# Reading the interface of a minibinder against a Fido domain protein

The target is a Fido domain-containing protein from a Candidatus Aenigmatarchaeota archaeon: MNSEYIISKDQIKWINRKYGGGLRSDAEIESALHLGKGKSAFRKIAYLWRAILVGHPFTDGNKRTALITALTMLKACKIKTGKKVNENLVSGIRKIAGENVTNVNRIERLIRYAVTGD

The starting design is a 92-residue minibinder: MEKAKETAEELEKATEELEEKFKKMKKASPKDAEEFKKVVNKFAGKAIDFIGNAFDEKPDDDTSALLDRVIAALIYLMQLLQQVVALAEERQ

Co-folded model of the target and the binder:
């Protein structure tokens, strides 16, 4: 497995700054990065999505930050993305945020479904 | 369509030019490093805007095909920004 790019806490915060969000706390993002060490790309993204979409570390732009985080990590892992994958990721983001999904296994399944259709 | 293609091409050209400037910057002053960081942030912001618009609107097929190129440019720009920050910290 060739894991050349792992998004950093500072890169996530920097992405959100474009959307005008303020930072409440980065503790959950830091914890998510730690929990994701040694895990698959889907699991790493799932921890980060939980931290961002449910933990609300930013005052604004959490959904868009979650999307860009996933897209960059998937691309770096050479996992195919495109129009349908993007649409499915957006749908999953809205579901997680709207339902406050905290179960990381369920979040990972949403991400895996978005990428594979299964 | 013509704006999306121009944006993707602009970002790709910018990454090439910034790579060359970064190679020369290892001896540059802290002020030059800060100016370089601002330019990297500008282009990364354009990439983030492009991707964010895809979140709000369903892009046409041409724009969707360009999305992959814009994501690649963003990854490169974020890595470059990280390297610039690390260089500035070593200078103190």
């Amino acid at each position: 497995m060739n894991s050349e790019y792992i998004i950093s806490k500072d890169q996530i915060k920097w992405i959100n700054r474009k959307y005008g969000g303020g930072l409440r706390s980065d503790a959950e993002i830091e914890s998510a990065l730690h929990l994701g060490k040694g895990k698959s790309a889907f699991r790493k993204i799932a921890y980060l999505w939980r931290a961002i979409l449910v933990g609300h570390p930013f005052t604004d732009g959490n959904k868009r930050t979650a999307l860009i985080t996933a897209l960059t990590m998937l691309k770096a892992c050479k996992i195919k993305t495109g129009k349908k994958v993007n649409e499915n990721l957006v749908s999953g983001i809205r579901k997680i945020a709207g339902e406050n999904v905290t179960n990381v296994n369920r979040i990972e399944r949403l991400i895996r479904y978005a990428v594979t259709g299964d | 369509m013509e704006k999306a293609k121009e944006t993707a091409e602009e970002l790709e050209k910018a990454t090439e030019e910034l790579e060359e400037k970064f190679k020369k910057m290892k001896k540059a002053s802290p002020k030059d490093a800060e100016e370089f960081k601002k330019v990297v942030n500008k282009f990364a912001g354009k990439a983030i805007d492009f991707i964010g618009n895809a979140f709000d609107e369903k892009p046409d097929d041409d724009t969707s095909a360009l999305l992959d190129r814009v994501i690649a440019a963003l990854i490169y720009l974020m890595q470059l920004l990280q390297q610039v920050v690390a260089l500035a910290e070593e200078r103190q």

Binder helices 2 and 3 lie across a mostly helical site, where the target's W14, I15, L67, I68 and V90 offer nonpolar surface and its R64, K75 and K83 offer positive charge. All structures and outcomes here are model predictions, so experiments might show different effects on binding.

Each variant is built from the best design so far, called the working design, and replaces it only by scoring above it. Changes are always in the binder.

## 1. F55L/D56N/Q82A

Binder F55 rests against target K63, R64, L67 and V90, D56 forms a salt bridge with target R64, and Q82 hydrogen-bonds to target Q11. What does F55L/D56N/Q82A do?

Result: The variant scores far below the starting design and cannot be placed reliably. It gives up a ring, a charge and a hydrogen-bonding group together, so no single change can be blamed.

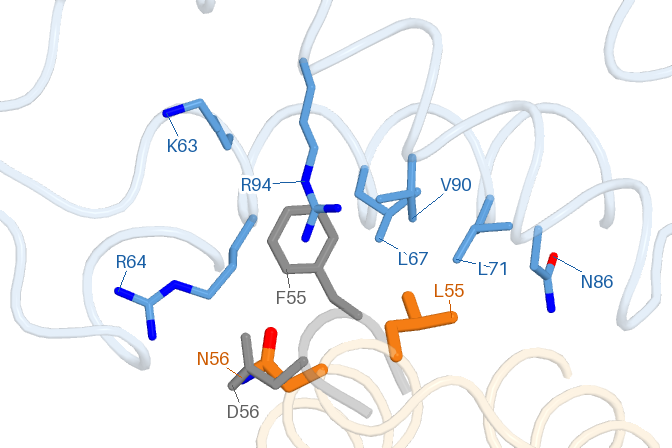
F55L and D56N near target K63, R64, L67 and V90, with old side chains gray, new ones orange and target residues blue. In every panel, a dashed line is a polar contact in that particular model; only those that persist from model to model count as bonds in the text.

## 2. G52E/F55L

Binder G52 only grazes target Y19, while F55 lies against the patch around target L67. How does G52E/F55L fare?

Result: It is inferior by the score. E52 hydrogen-bonds to target Y19 and pairs with target R64, but L55 reaches only target L67 and N86. Binder I48 also loses target Y19, and binder I51 loses target I68. The new polar contacts apparently do not repay the lost packing.

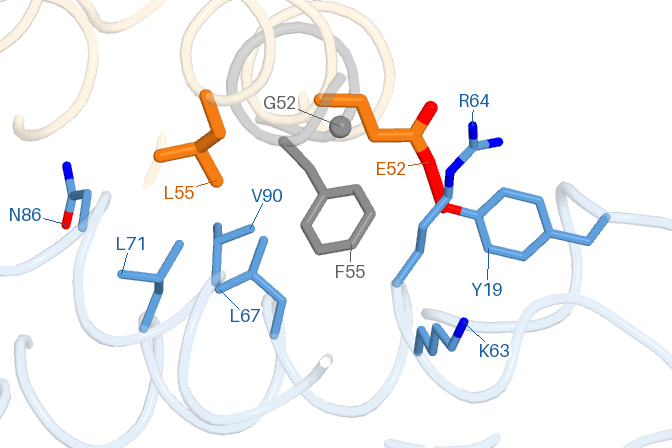
G52E and F55L with target Y19, R64, L67 and N86.

## 3. M78A

Binder M78, in helix 3, nestles among target Q11, W14, I15 and T72. What follows from M78A?

Result: The variant falls far below the working design, with no trustworthy binding arrangement. Alanine probably leaves a hollow where the long, flexible methionine fits.

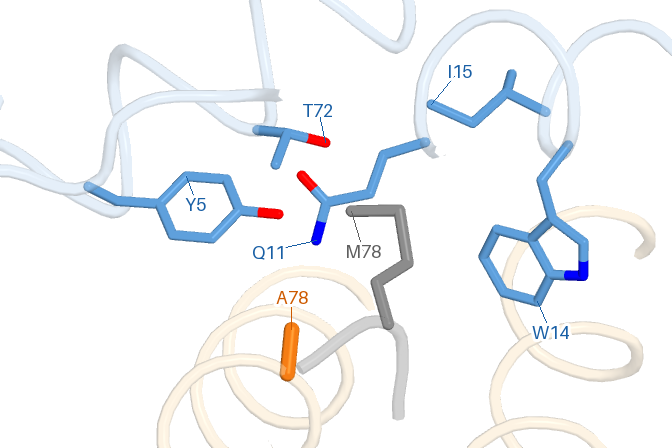
M78A among target Q11, W14, I15 and T72.

## 4. S64D

Binder S64 sits against target K83. How does S64D, placing an acid beside that lysine, turn out?

Result: It is far inferior by the score, and its placement is uncertain. The spot may be too tight for a carboxylate, which is costly to strip of water even near an opposite charge.

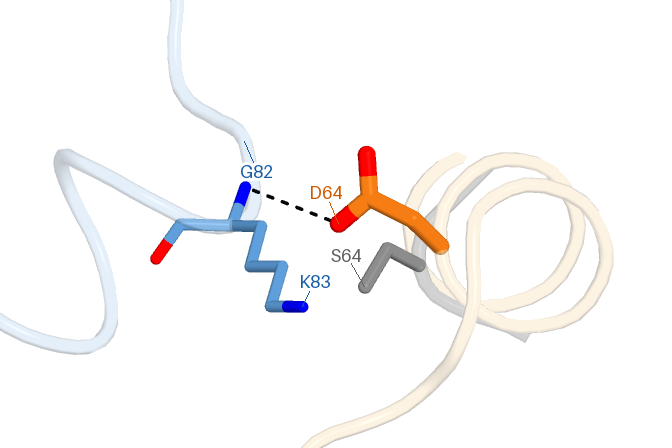
S64D beside target G82 and K83.

## 5. D49E/D68M

Binder D49 brushes target K18, and D68 makes a salt bridge with target K75. What comes of D49E/D68M?

Result: The pair scores far below the working design and yields no dependable complex. Losing the salt bridge is a plausible cause, though the changes are not separated.

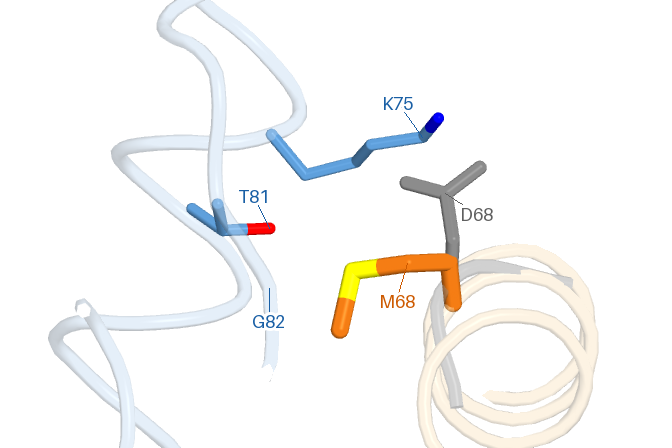
D68M near target K75, T81 and G82, with the variant laid onto the earlier design's pose.

## 6. A44W

Binder A44, in helix 2, touches target W14. What happens when A44W brings a second indole ring there?

Result: The variant is far inferior by the score and has no clear docking position. Alanine already reaches the target's ring, so tryptophan probably lacks room.

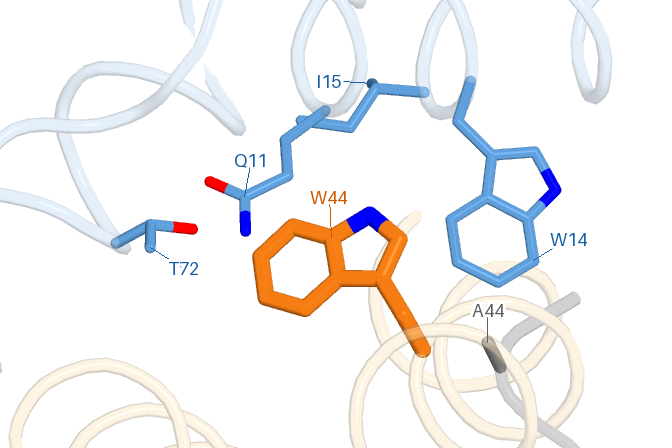
A44W with target Q11, W14, I15 and T72.

## 7. Q82Y

Binder Q82 hydrogen-bonds to target Q11. How does Q82Y compare?

Result: It scores below the working design. Y82 finds no lasting partner, and binder M78 slips off target T72. Tyrosine can hydrogen-bond, but its rigid ring seems unable to reproduce glutamine's geometry.

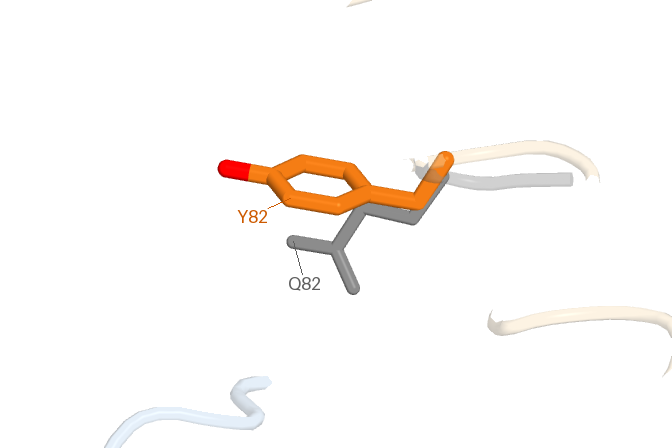
Q82Y, with the old binder laid onto the new pose and no target residue close enough to draw.

## 8. D61E/L81F

In helix 3, binder D61 forms a salt bridge with target K83, and L81 leans on target W14. What is the effect of D61E/L81F?

Result: The variant is superior by the score and becomes the working design. E61 lies against target K83 without the salt bridge, and F81 stays on target W14. An aromatic partner may suit that tryptophan, and glutamate favors helices more than aspartate does, but either change could account for the gain.

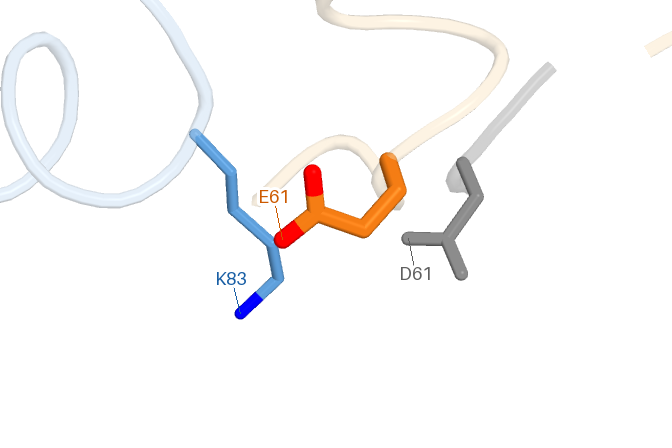
D61E beside target K83.

## 9. F55M

Binder F55 now touches target K63, R64, L67, V90, I93 and R94, with a backbone hydrogen bond to R94. What does F55M make of this patch?

Result: It scores far below the working design. M55 keeps only target R64, L67 and V90, and binder F81 loses target W14. That distant loss suggests the whole binder shifts, so methionine itself need not be a poor fit.

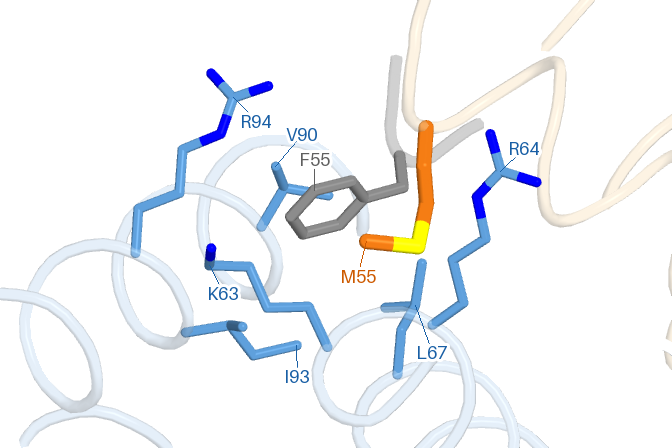
F55M with target K63, R64, L67, V90, I93 and R94.

## 10. D68V

Binder D68 lies along target K75 and pairs with its charge. How does D68V perform?

Result: By the score it is far inferior, and no reliable pose emerges. This change stands alone and, like D68M, removes the acid, which suggests that the salt bridge matters.

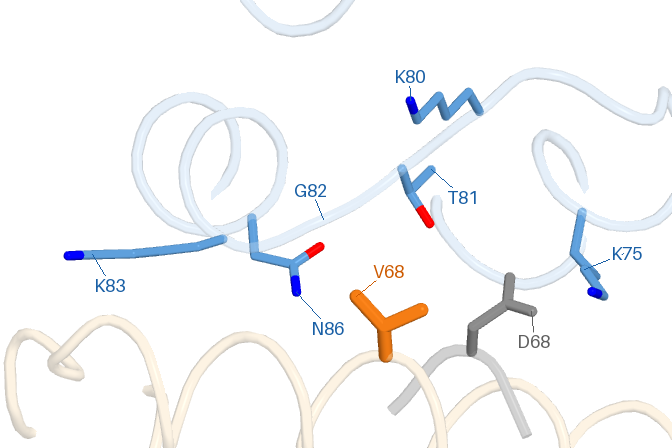
D68V near target K75, T81, G82 and K83.

## 11. D60T

Binder D60, in the loop before helix 3, has only glancing contact with target K83. What does D60T bring?

Result: The variant scores above the working design and takes its place. T60 still only skims target K83, but binder P59 now meets target E87, binder G52 makes a backbone hydrogen bond to target R64, and binder S64 bonds to the backbone of target K83. The benefit looks indirect, perhaps from a better-seated loop.

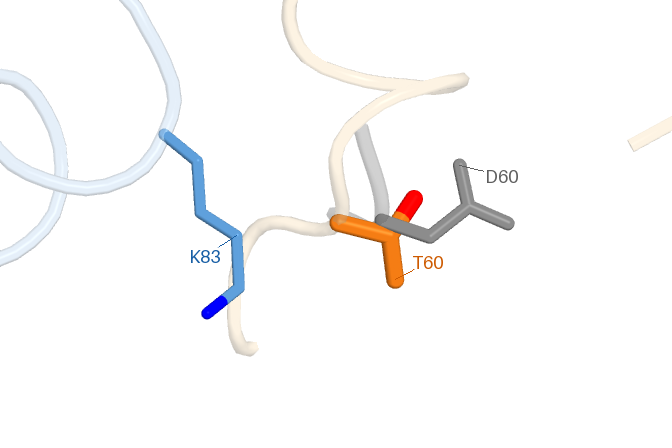
D60T near target K83.

## 12. L74K

Binder L74, in helix 3, contacts target W14. Where does L74K leave the design?

Result: It lands far below the working design, without a credible pose. Lysine likely brings an unpaired charge into a sheltered spot that leucine fills well.

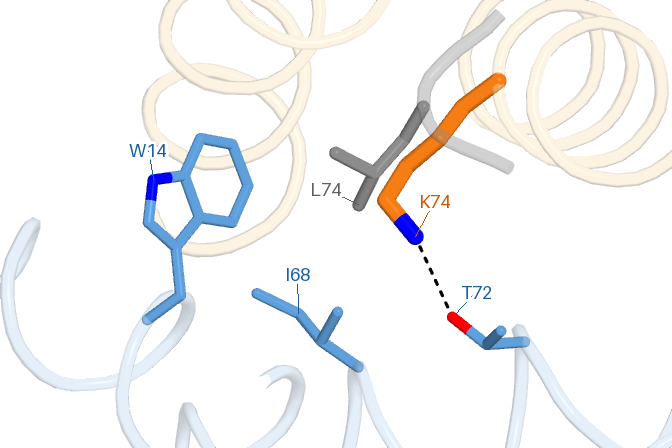
L74K with target W14, I68 and T72.

## 13. A44M/S64D/Q82M

Binder A44 touches target W14, and Q82 bonds to target Q11. Binder S64 fits against target G82 and K83, hydrogen-bonding to the K83 backbone and to target N86. What does A44M/S64D/Q82M do?

Result: The variant is far inferior by the score and cannot be docked with confidence. S64D was very costly alone and might suffice, so little can be said about either methionine.

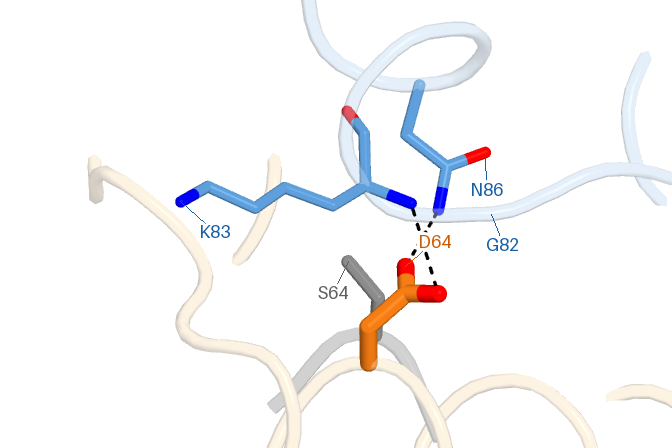
S64D with target G82, K83 and N86.

## 14. F55D

Binder F55 covers target L67, V90 and I93, flanked by target K63, R64 and R94. How does the acid of F55D fare in this mixed setting?

Result: It scores far below the working design, and the binding mode is unresolved. Despite its positive rim, the patch seems to need nonpolar cover that a short acid cannot give.

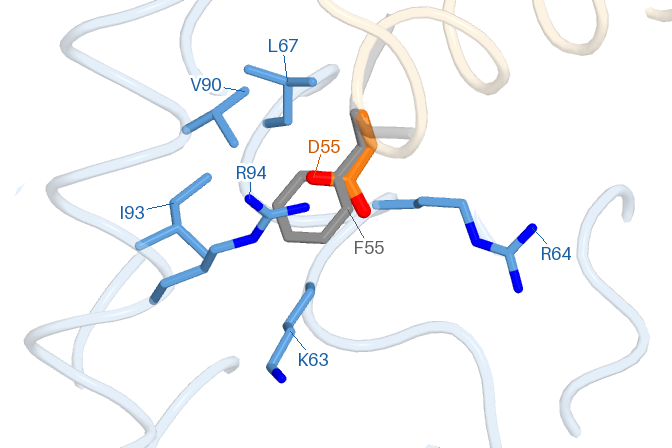
F55D with target K63, R64, L67, V90, I93 and R94.

## 15. L74M

Binder L74 rests on target W14. What happens with L74M, which stays nonpolar but drops the branch?

Result: The variant is far inferior by the score. M74 touches target I68 instead of W14, and binder I71 loses target T72, although binder N41 gains a hydrogen bond to target K18. Taken with L74K, this suggests that leucine's shape matters as well as its hydrophobicity.

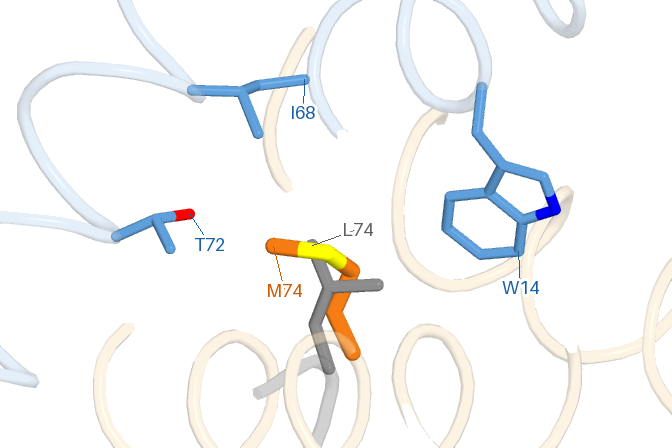
L74M with target W14, I68 and T72.

## 16. F55M

Binder F55 still spans the patch from target K63 to R94. What does F55M do in a working design that now carries D60T?

Result: This time it scores above the working design and is kept. M55 retains all of phenylalanine's contacts, including the backbone bond to target R94. Only D60T distinguishes this from variant 9, so the nearby loop may let methionine settle, though variation between predictions could contribute. The contacts alone do not explain the gain.

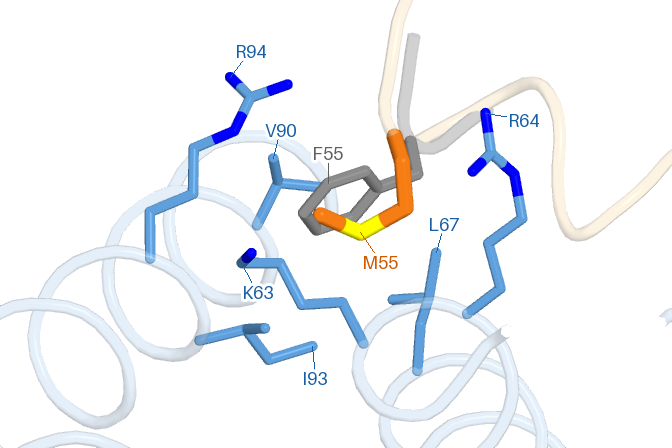
F55M with target K63, R64, L67, V90, I93 and R94.

## 17. D49G/M78A

Binder D49 lies against target K18, and M78 against target Q11, W14, I15 and T72. How does D49G/M78A turn out?

Result: It is far inferior by the score, with no convincing placement. M78A alone had the same effect, so any cost of putting glycine in helix 2 is hidden.

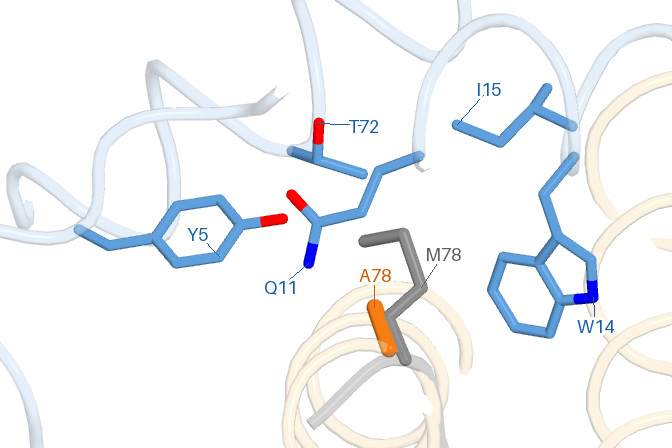
M78A among target Q11, W14, I15 and T72.

## 18. I51V

Binder I51, in helix 2, meets target I68. What is the effect of I51V, one carbon shorter?

Result: The variant scores below the working design. V51 still touches target I68, and binder S64 gains a hydrogen bond to target N86, but binder D49 leaves target K18 and binder D56 loses its salt bridge to target R94. The smaller side chain may subtly reseat the helix.

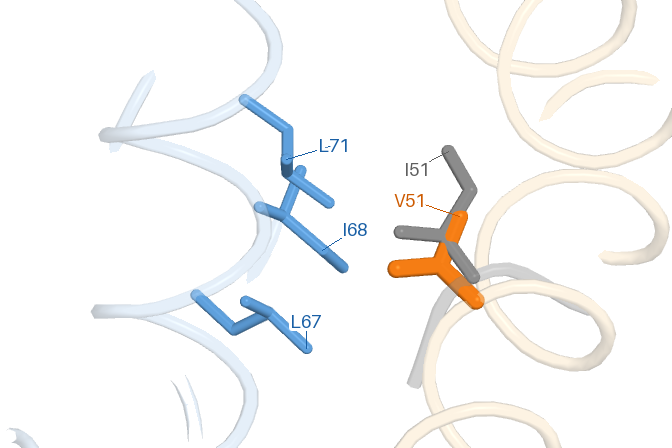
I51V with target L67, I68 and L71.

## 19. I71T/I75L/Q79N

In helix 3, binder I71 touches target L71, T72 and K75, binder I75 touches target T72 and K75, and binder Q79 has no persistent partner. What comes of I71T/I75L/Q79N?

Result: The variant is superior by the score and is adopted. T71 keeps the same partners, binder L75 reaches target Y5, K75 and A76, and N79 grazes target Y5 and Q11. Binder A72 gains target K75, binder L74 gains target T72, and binder S64 bonds to target N86. Helix 3 may sit more snugly, but the credit belongs to the changes as a group.

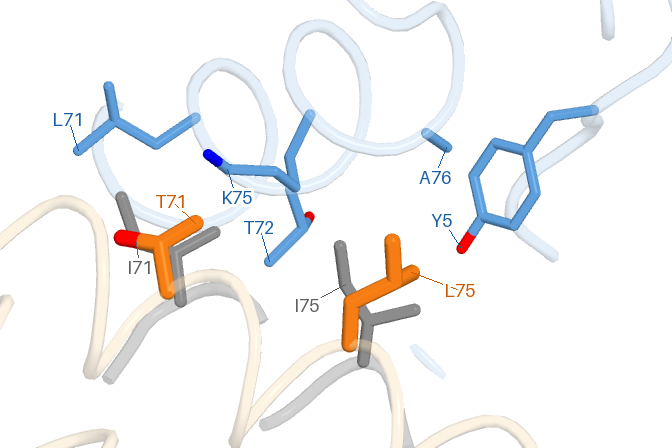
I71T and I75L with target Y5, L71, T72, K75 and A76.

## What the target wants from a binder

The best design overall carries F55M/D60T/D61E/I71T/I75L/Q79N/L81F. It scores far above the start, and its interface is predicted with confidence.

Its sequence is: MEKAKETAEELEKATEELEEKFKKMKKASPKDAEEFKKVVNKFAGKAIDFIGNAMDEKPTEDTSALLDRVTAALLYLMNLFQQVVALAEERQ

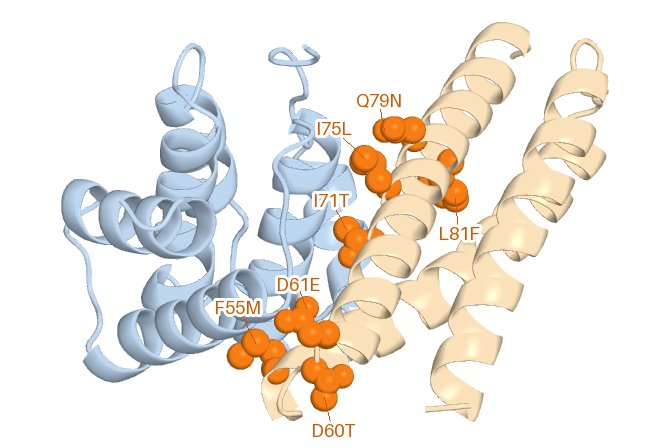
The final complex, with the target pale blue, the binder pale orange and side chains that differ from the start as orange spheres.

Around target W14, the predictions favor closely fitted nonpolar binder residues: a small A44, a branched L74 and a long M78, with F81 accepted alongside E61. Target I68 is better served by isoleucine than valine at binder position 51. The patch at target L67, V90 and I93 calls for a large nonpolar side chain at binder position 55, either phenylalanine or, with T60 present, methionine.

Among polar contacts, the predictions favor keeping binder D68 opposite target K75, a small neutral S64 near target K83 and N86, and Q82 opposite target Q11. Binder D56 pairs with target R64 and R94 but is never changed alone, and binder T71, L75 and N79 are supported only as a set.

The predictions argue against tryptophan at binder position 44, truncation at 78, loss of the acid at 68, and new charges at 55, 64 or 74. A nearby lysine or arginine on this target is not reason enough to add an acid.